# A Nanobody Against a Pentapeptide Repeat Protein

The target is a pentapeptide repeat-containing protein from the Terrabacteria group. Its site is a stretch of loops where isoleucines and aromatic rings lie among basic side chains.

Target sequence: MANQQHYSILNHGVSLWNLWRKEHPDILPDLSGLILIKANLNRANLSRADLNRASLSRIDLSESNLSEANLSGAILYRANLNQTNLSKADLSLAFLVRSELIRANLRGASLKGANLSKVDLYSADLMFADLNGTDLSEANLSGACLNGSFLYRANLAYADLSDANLSGAILDEANLRGAIYAQEQFSRAKSYVNIIR

Starting nanobody: QVQLQESGGGLVQAGGSLRLSCAASGYTGIPLLTAWYRQAPGKEREFVAAIDLDGNTGYADSVKGRFTISRDNAKNTVYLQMNSLKPEDTAVYYCAALLADPYSVDEYWGQGTQVTVSS

Co-folded model of the target and the binder:
Amino acid sequence: MANQQHYSILNHGVSLWNLWRKEHPDILPDLSGLILIKANLNRANLSRADLNRASLSRIDLSESNLSEANLSGAILYRANLNQTNLSKADLSLAFLVRSELIRANLRGASLKGANLSKVDLYSADLMFADLNGTDLSEANLSGACLNGSFLYRANLAYADLSDANLSGAILDEANLRGAIYAQEQFSRAKSYVNIIR
Amino acid sequence: QVQLQESGGGLVQAGGSLRLSCAASGYTGIPLLTAWYRQAPGKEREFVAAIDLDGNTGYADSVKGRFTISRDNAKNTVYLQMNSLKPEDTAVYYCAALLADPYSVDEYWGQGTQVTVSS
């Protein structure tokens, strides 16, 4: 259950929220289970916030800081996460279907078992991200940095991997049926045993 | 085929109450999220209320304390109890459900039901 004081401060707007965060850097926001559908949280400082299982459909989190946030199991259907800092965030089992993450920073994030089907990850930074078992079917990953990422059993069916960097990535058992890629992209991967073409 | 059917709309005097229903057919699980939206003429569709898989509820500020969302899992039906209705609540009310199955996660919409609150 979310902390009602934290929720109240958030409802007064991003500017007051960000000031409160700056003045209380040791307080970890508890926003777990909140329903914030269509909220405008552009440029909000939500670093290390607990958003476990929050319902965030159609939220605007563009340019926000969600580094190290707990978004496990959150519903982010059609969310705007463009240019969001999600570095080291926990997005395991989250639902991001049809969301926009253009140029998002997902470095070191956990997306284990998350659903990112039909997402736009154009030029996103996924270096060292844990994408094991992640559904990326029909995703736009063009230009994305997947260096050193873990894609074991990831579903990349019909994904666009044009110009994506796969250096050091582990794609064992990934599903690449219908995906767009150049074969030389895999020559730089660490492993791609038993991929489905 | 998944279908959502809204019912319970109508004409009501200010201060009155209505209960909207959103019945799902062609789907036997509990939706990840069921939400009510409304759209007045010439305005954008706005969020009203939602209930998630865990039973957590949320409301737009304009309806808090007056509207209550609930779910009857046996009937695959979500309700919106609307009390203390105001003329500004006049709109077409839509339910939407975010459904997961083994193959996809997708959002389904009902056709809408008209609510008219006379002054």

All structures and binding effects are computed, not measured. Numbering is sequential along each chain, without an antibody scheme. Every mutation is in the binder, and each mutant is made from and compared with the reference, the best design so far.

## 1. A50I and L98Y

Ala50 in CDR2 rests against target Ile35, and Leu98 in CDR3 against target Tyr77. Mutating both brings a large predicted loss. No reliable pose emerges; either larger side chain may crowd the interface.

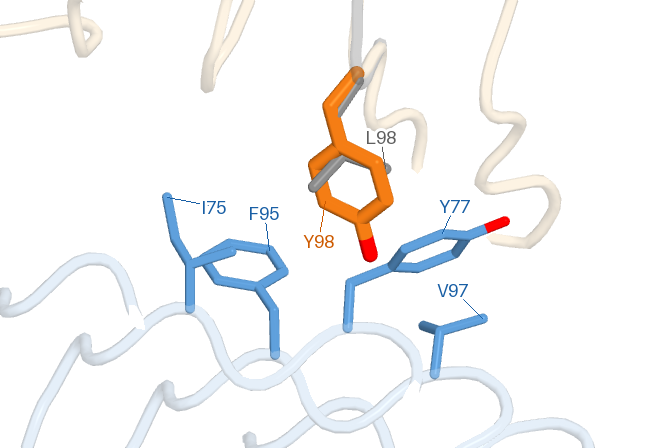
L98Y overlaid on the reference pose near target Tyr77 and Phe95, with the old side chain gray, the new orange and target residues blue. In every panel, a dashed line is a polar contact in that particular model; only those that persist from model to model count as bonds in the text.

## 2. A50S and V105I

Binder Ala50 meets target Ile35, while Val105 in CDR3 contacts target Phe95 and Val97. Predicted binding is much weaker, and the binder's placement is uncertain. Serine may suit its nonpolar neighbor poorly, or isoleucine may need more room.

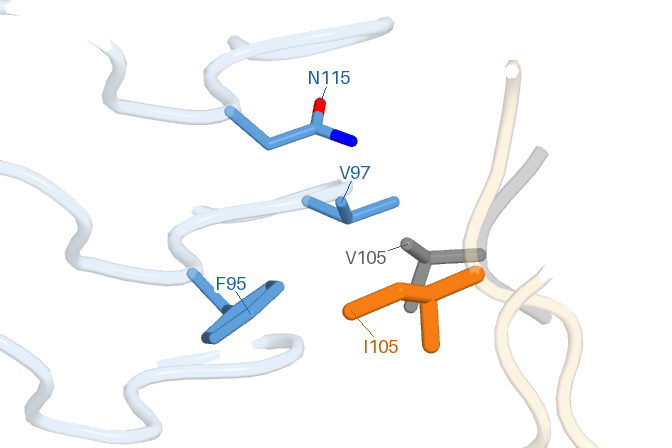
V105I overlaid on the reference pose, beside target Phe95 and Val97.

## 3. D52Y and E107Y

Asp52 in CDR2 grazes target Arg53 and Ser55. Glu107 in CDR3 forms a salt bridge with target Arg58 and leans on target Tyr77. The mutant underperforms badly in silico, without a dependable pose. Trading two acids for bulky rings probably suits this basic surface poorly.

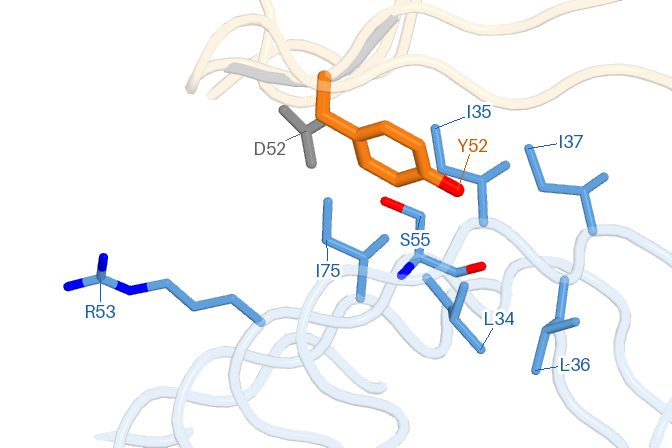
D52Y overlaid on the reference pose, near target Ile35, Arg53 and Ser55.

## 4. T57Y and E107W

Thr57 in CDR2 brushes target Ile35, and binder Glu107 engages target Arg58 and Tyr77. The pair is predicted to diminish binding sharply. The complex is poorly defined, but losing the charge partner of target Arg58 is a plausible cause.

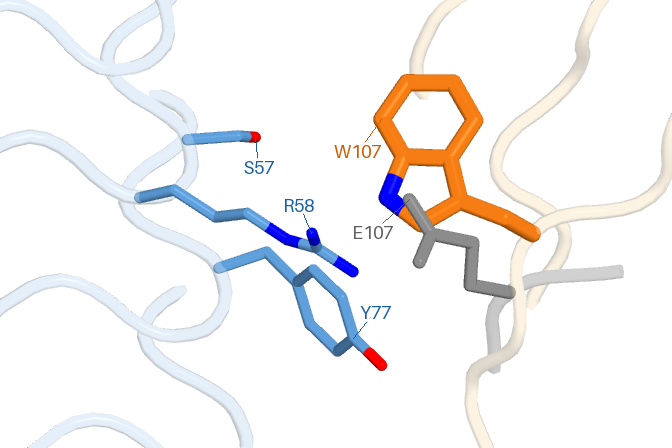
E107W with target Ser57, Arg58 and Tyr77.

## 5. L53I

Leu53 in CDR2 has no lasting contact with the target. Its isomer gives a predicted gain, and L53I enters the reference.

Binder Ile53 only grazes target Arg53, but hydrogen bonds appear from binder Asp52 to target Ser55 and from binder Asn56 to the backbone of target Gly33. Branching closer to the backbone may help position the loop.

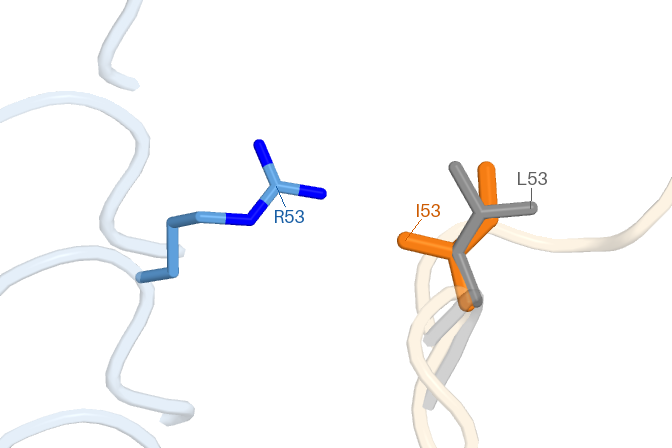
L53I beside target Arg53.

## 6. A50S and T57R

Binder Ala50 and Thr57 both touch target Ile35, the threonine only lightly. A large predicted loss follows, with no trustworthy pose. A hydroxyl and a charge may be costly beside an isoleucine, which cannot replace their hydrogen bonds to water.

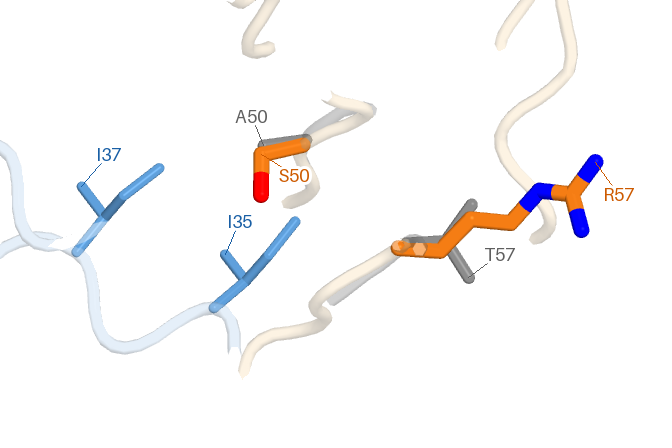
A50S and T57R overlaid on the reference pose, near target Ile35 and Ile37.

## 7. A50R and I53D

Binder Ala50 sits against target Ile35, and binder Ile53 skims target Arg53. With both charged, predicted binding is far weaker and no clear pose forms. Every mutant at position 50 fares badly, suggesting a snug nonpolar fit, though each carries a second mutation.

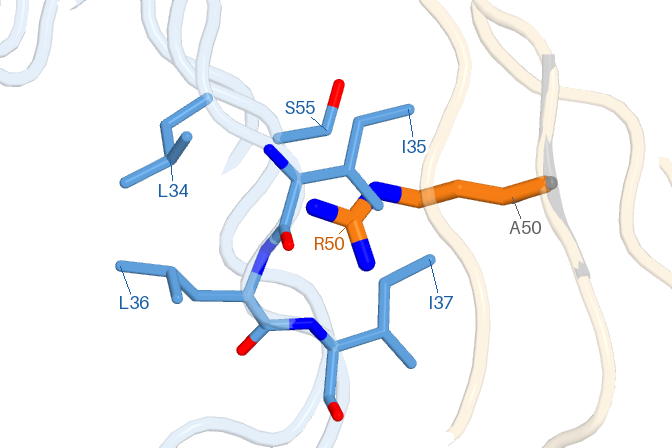
A50R overlaid on the reference pose, near target Ile35, Ile37 and Ser55.

## 8. D54N and E107D

Asp54 in CDR2 forms a salt bridge with target Arg53; binder Glu107 forms another with target Arg58 and touches target Tyr77. This mutant outperforms the reference in silico, and both mutations are kept.

Binder Asn54 still touches target Arg53, while the shorter Asp107 keeps its salt bridge but leaves target Tyr77. The pose shifts, bringing binder Leu32 onto target Tyr77 and binder Leu33 and Asp52 onto target Ile35. That packing may outweigh the lost hydrogen bonds to target Lys38 and Ser55 and the departure of binder Val105 from target Phe95.

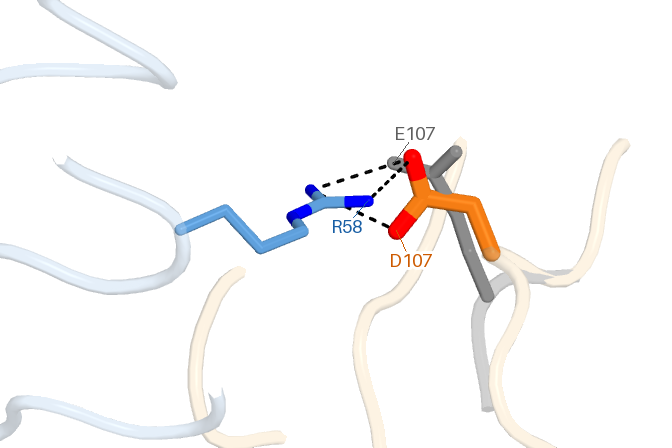
E107D beside target Arg58, with the old binder overlaid on the new pose.

## 9. D52N and D107E

Binder Asp52 lies against target Ile35 and Ser55, and binder Asp107 pairs with target Arg58. The result is a predicted loss.

Asn52 hydrogen-bonds to target Ser55, and Glu107 keeps the bridge and regains target Tyr77. However, the pose moves, parting binder Leu32, Leu33 and Ile53 from target Tyr77, Ile35 and Ile75, respectively. Those contacts seem worth more than their replacements.

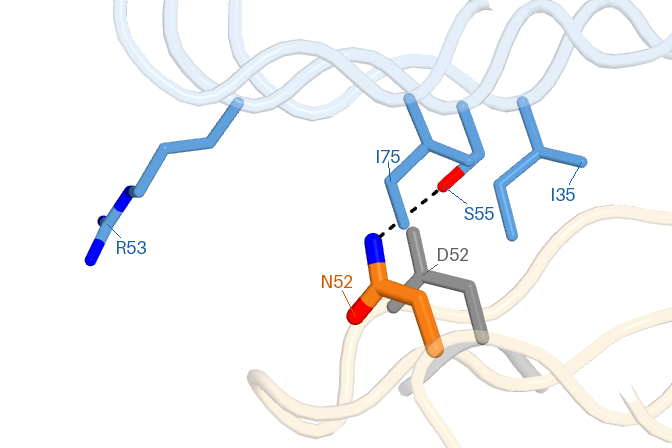
D52N with target Ile35, Arg53 and Ser55.

## 10. I51V and D52L

Ile51 in CDR2 scarcely reaches target Ile35, while binder Asp52 contacts target Ile35 and Ser55. These mutations are predicted to diminish binding greatly. No convincing pose results; leucine may be a poor match for the polar serine and arginine nearby.

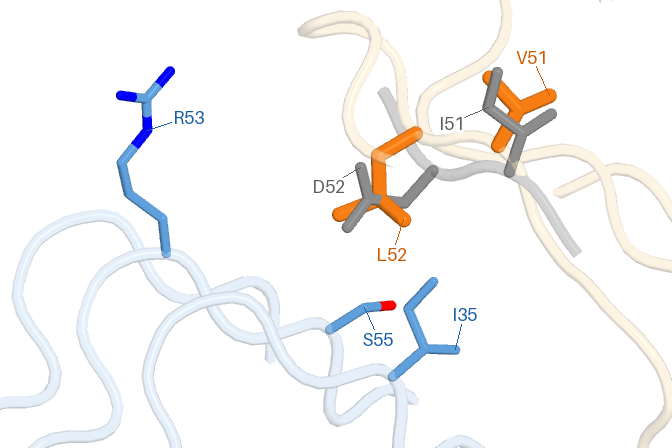
I51V and D52L near target Ile35, Arg53 and Ser55.

## 11. L32F and D101Y

Leu32 in CDR1 nestles against target Tyr77 and Phe95, and Asp101 in CDR3 brushes the same tyrosine. In silico, the mutant underperforms by a wide margin. Without a reliable pose, contacts cannot show which ring is responsible.

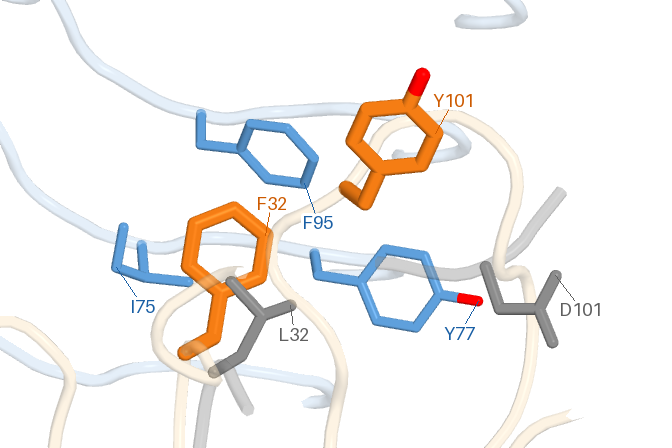
L32F and D101Y with target Ile75, Tyr77 and Phe95.

## 12. N54M

Binder Asn54 rests on target Arg53. Methionine leaves predicted binding essentially unchanged, so the reference stands. It also reaches target Ile75, but the cost of ordering a flexible chain may cancel that benefit.

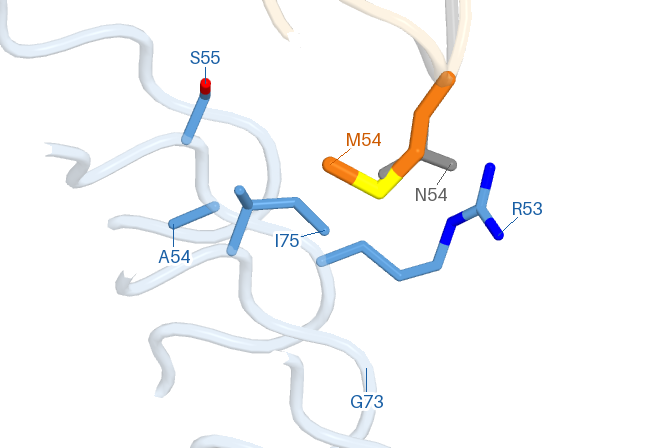
N54M near target Arg53, Gly73 and Ile75.

## 13. I53V and P102W

Binder Ile53 contacts target Ile75, and the backbone of Pro102 in CDR3 hydrogen-bonds to target Arg98. The predicted loss is large.

Valine hardly reaches target Ile75, tryptophan finds no stable partner, and binder Leu32 leaves target Tyr77. Contacts gained by binder Asp52 and Val105 apparently cannot compensate. Removing proline may also loosen the loop.

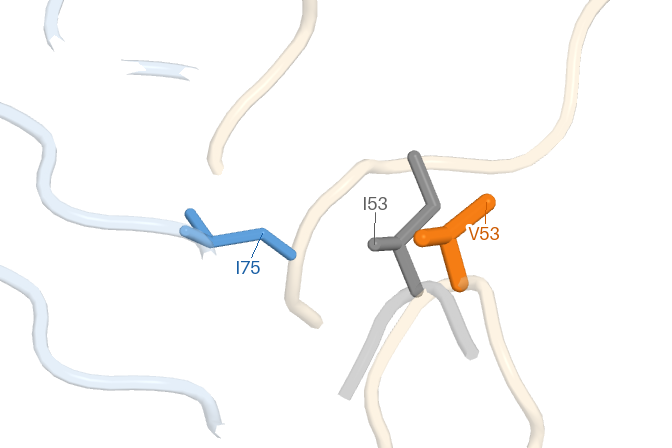
I53V beside target Ile75.

## 14. L33Y and V105D

Leu33 in CDR1 spans target Ile35 and Ile37, while binder Val105 now lies against target Arg78. Predicted binding is weaker.

Asp105 forms salt bridges with target Arg78 and Arg98, and further bridges appear nearby. Yet Tyr33 retains only target Ile37, and binder Asp52 and Asn56 also leave target Ile35. Ion pairs, which compete with water, probably fail to repay the lost packing.

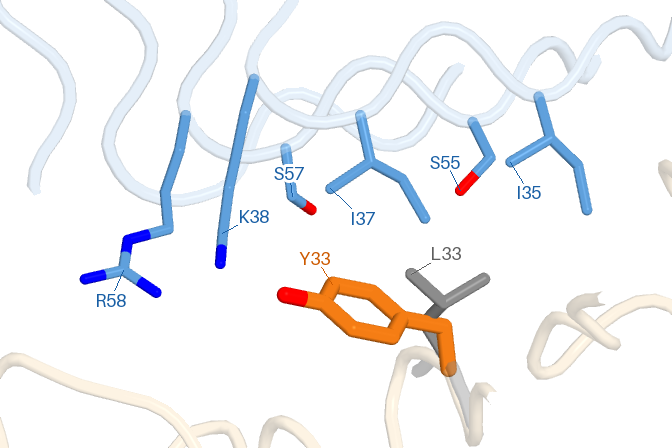
L33Y near target Ile35, Ile37 and Lys38.

## 15. L32F and N54Y

Binder Leu32 touches target Tyr77 and Phe95, and binder Asn54 touches target Arg53. Together the mutations are predicted to boost binding, and both join the reference.

Phe32 lies against target Ile75 and Phe95. Tyr54 covers target Arg53, Gly73 and Ile75 and hydrogen-bonds to the glycine's backbone. Among other adjustments, binder Asp52 regains its hydrogen bond to target Ser55. Broader coverage around target Ile75 may explain the gain, though neither ring is tested alone. Phe32 is tolerated here, which casts suspicion on D101Y in mutant 11.

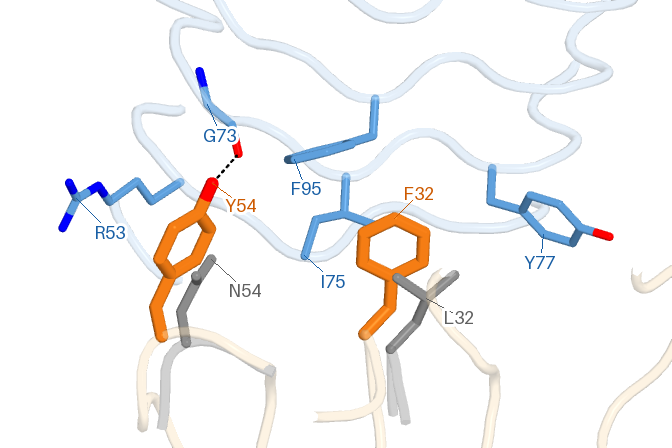
L32F and N54Y with target Arg53, Gly73, Ile75 and Phe95.

## 16. Y54L and S104Q

Binder Tyr54 engages target Arg53, Gly73 and Ile75, and the backbone of Ser104 in CDR3 hydrogen-bonds to target Tyr77. The pair produces a steep predicted loss.

Gln104 preserves the backbone bond, but Leu54 retains only target Arg53. Binder Asp52 loses its hydrogen bond, and binder Asp106 its salt bridge to target Arg78. The missing tyrosine is the likelier cause, although glutamine may contribute.

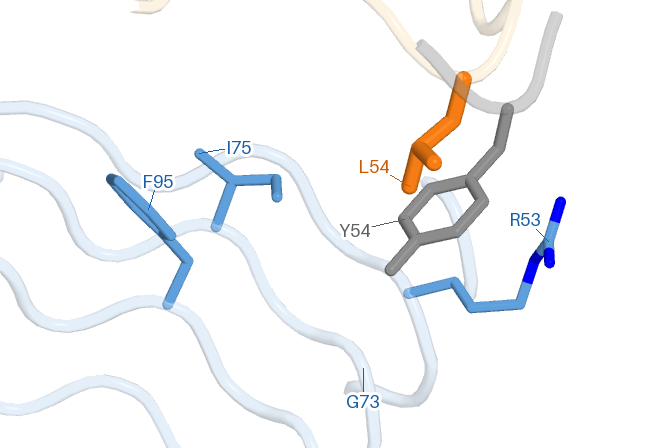
Y54L near target Arg53, Gly73 and Ile75.

## What the target asks of a binder

The best design is mutant 15, carrying L32F, L53I, D54Y and E107D relative to the start. Its predicted binding is far stronger than the starting nanobody's, and its interface is modelled with confidence.

Final sequence: QVQLQESGGGLVQAGGSLRLSCAASGYTGIPFLTAWYRQAPGKEREFVAAIDIYGNTGYADSVKGRFTISRDNAKNTVYLQMNSLKPEDTAVYYCAALLADPYSVDDYWGQGTQVTVSS

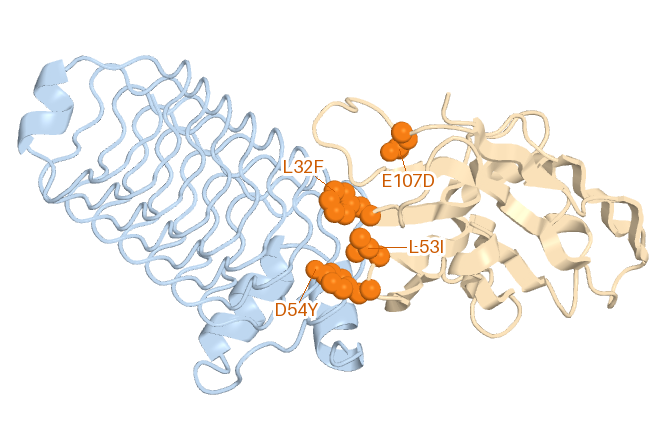
The final complex, with the target pale blue, the binder pale orange and side chains that differ from the start as orange spheres.

The predictions favor close packing over the target's nonpolar residues. Binder Leu33, framework Phe47 and a small Ala50 cover target Ile35 and Ile37, while binder Phe32 and Leu98 cover target Ile75, Phe95 and Tyr77. In CDR2, isoleucine is preferred to leucine at position 53, and tyrosine at 54 offers both a broad ring and a hydrogen bond.

Polar contacts complete the modelled fit. Binder Asp52 meets target Ser55, binder Asp106 and Asp107 pair with target Arg78 and Arg58, and the CDR3 backbone bonds to target Tyr77, Arg78 and Arg98.

On the evidence of paired mutations, the predictions disfavor larger or polar residues at binder position 50, bulky ones at 52, new aromatics at 98, 101, 102 or 107, and salt bridges gained at the expense of covering target Ile35.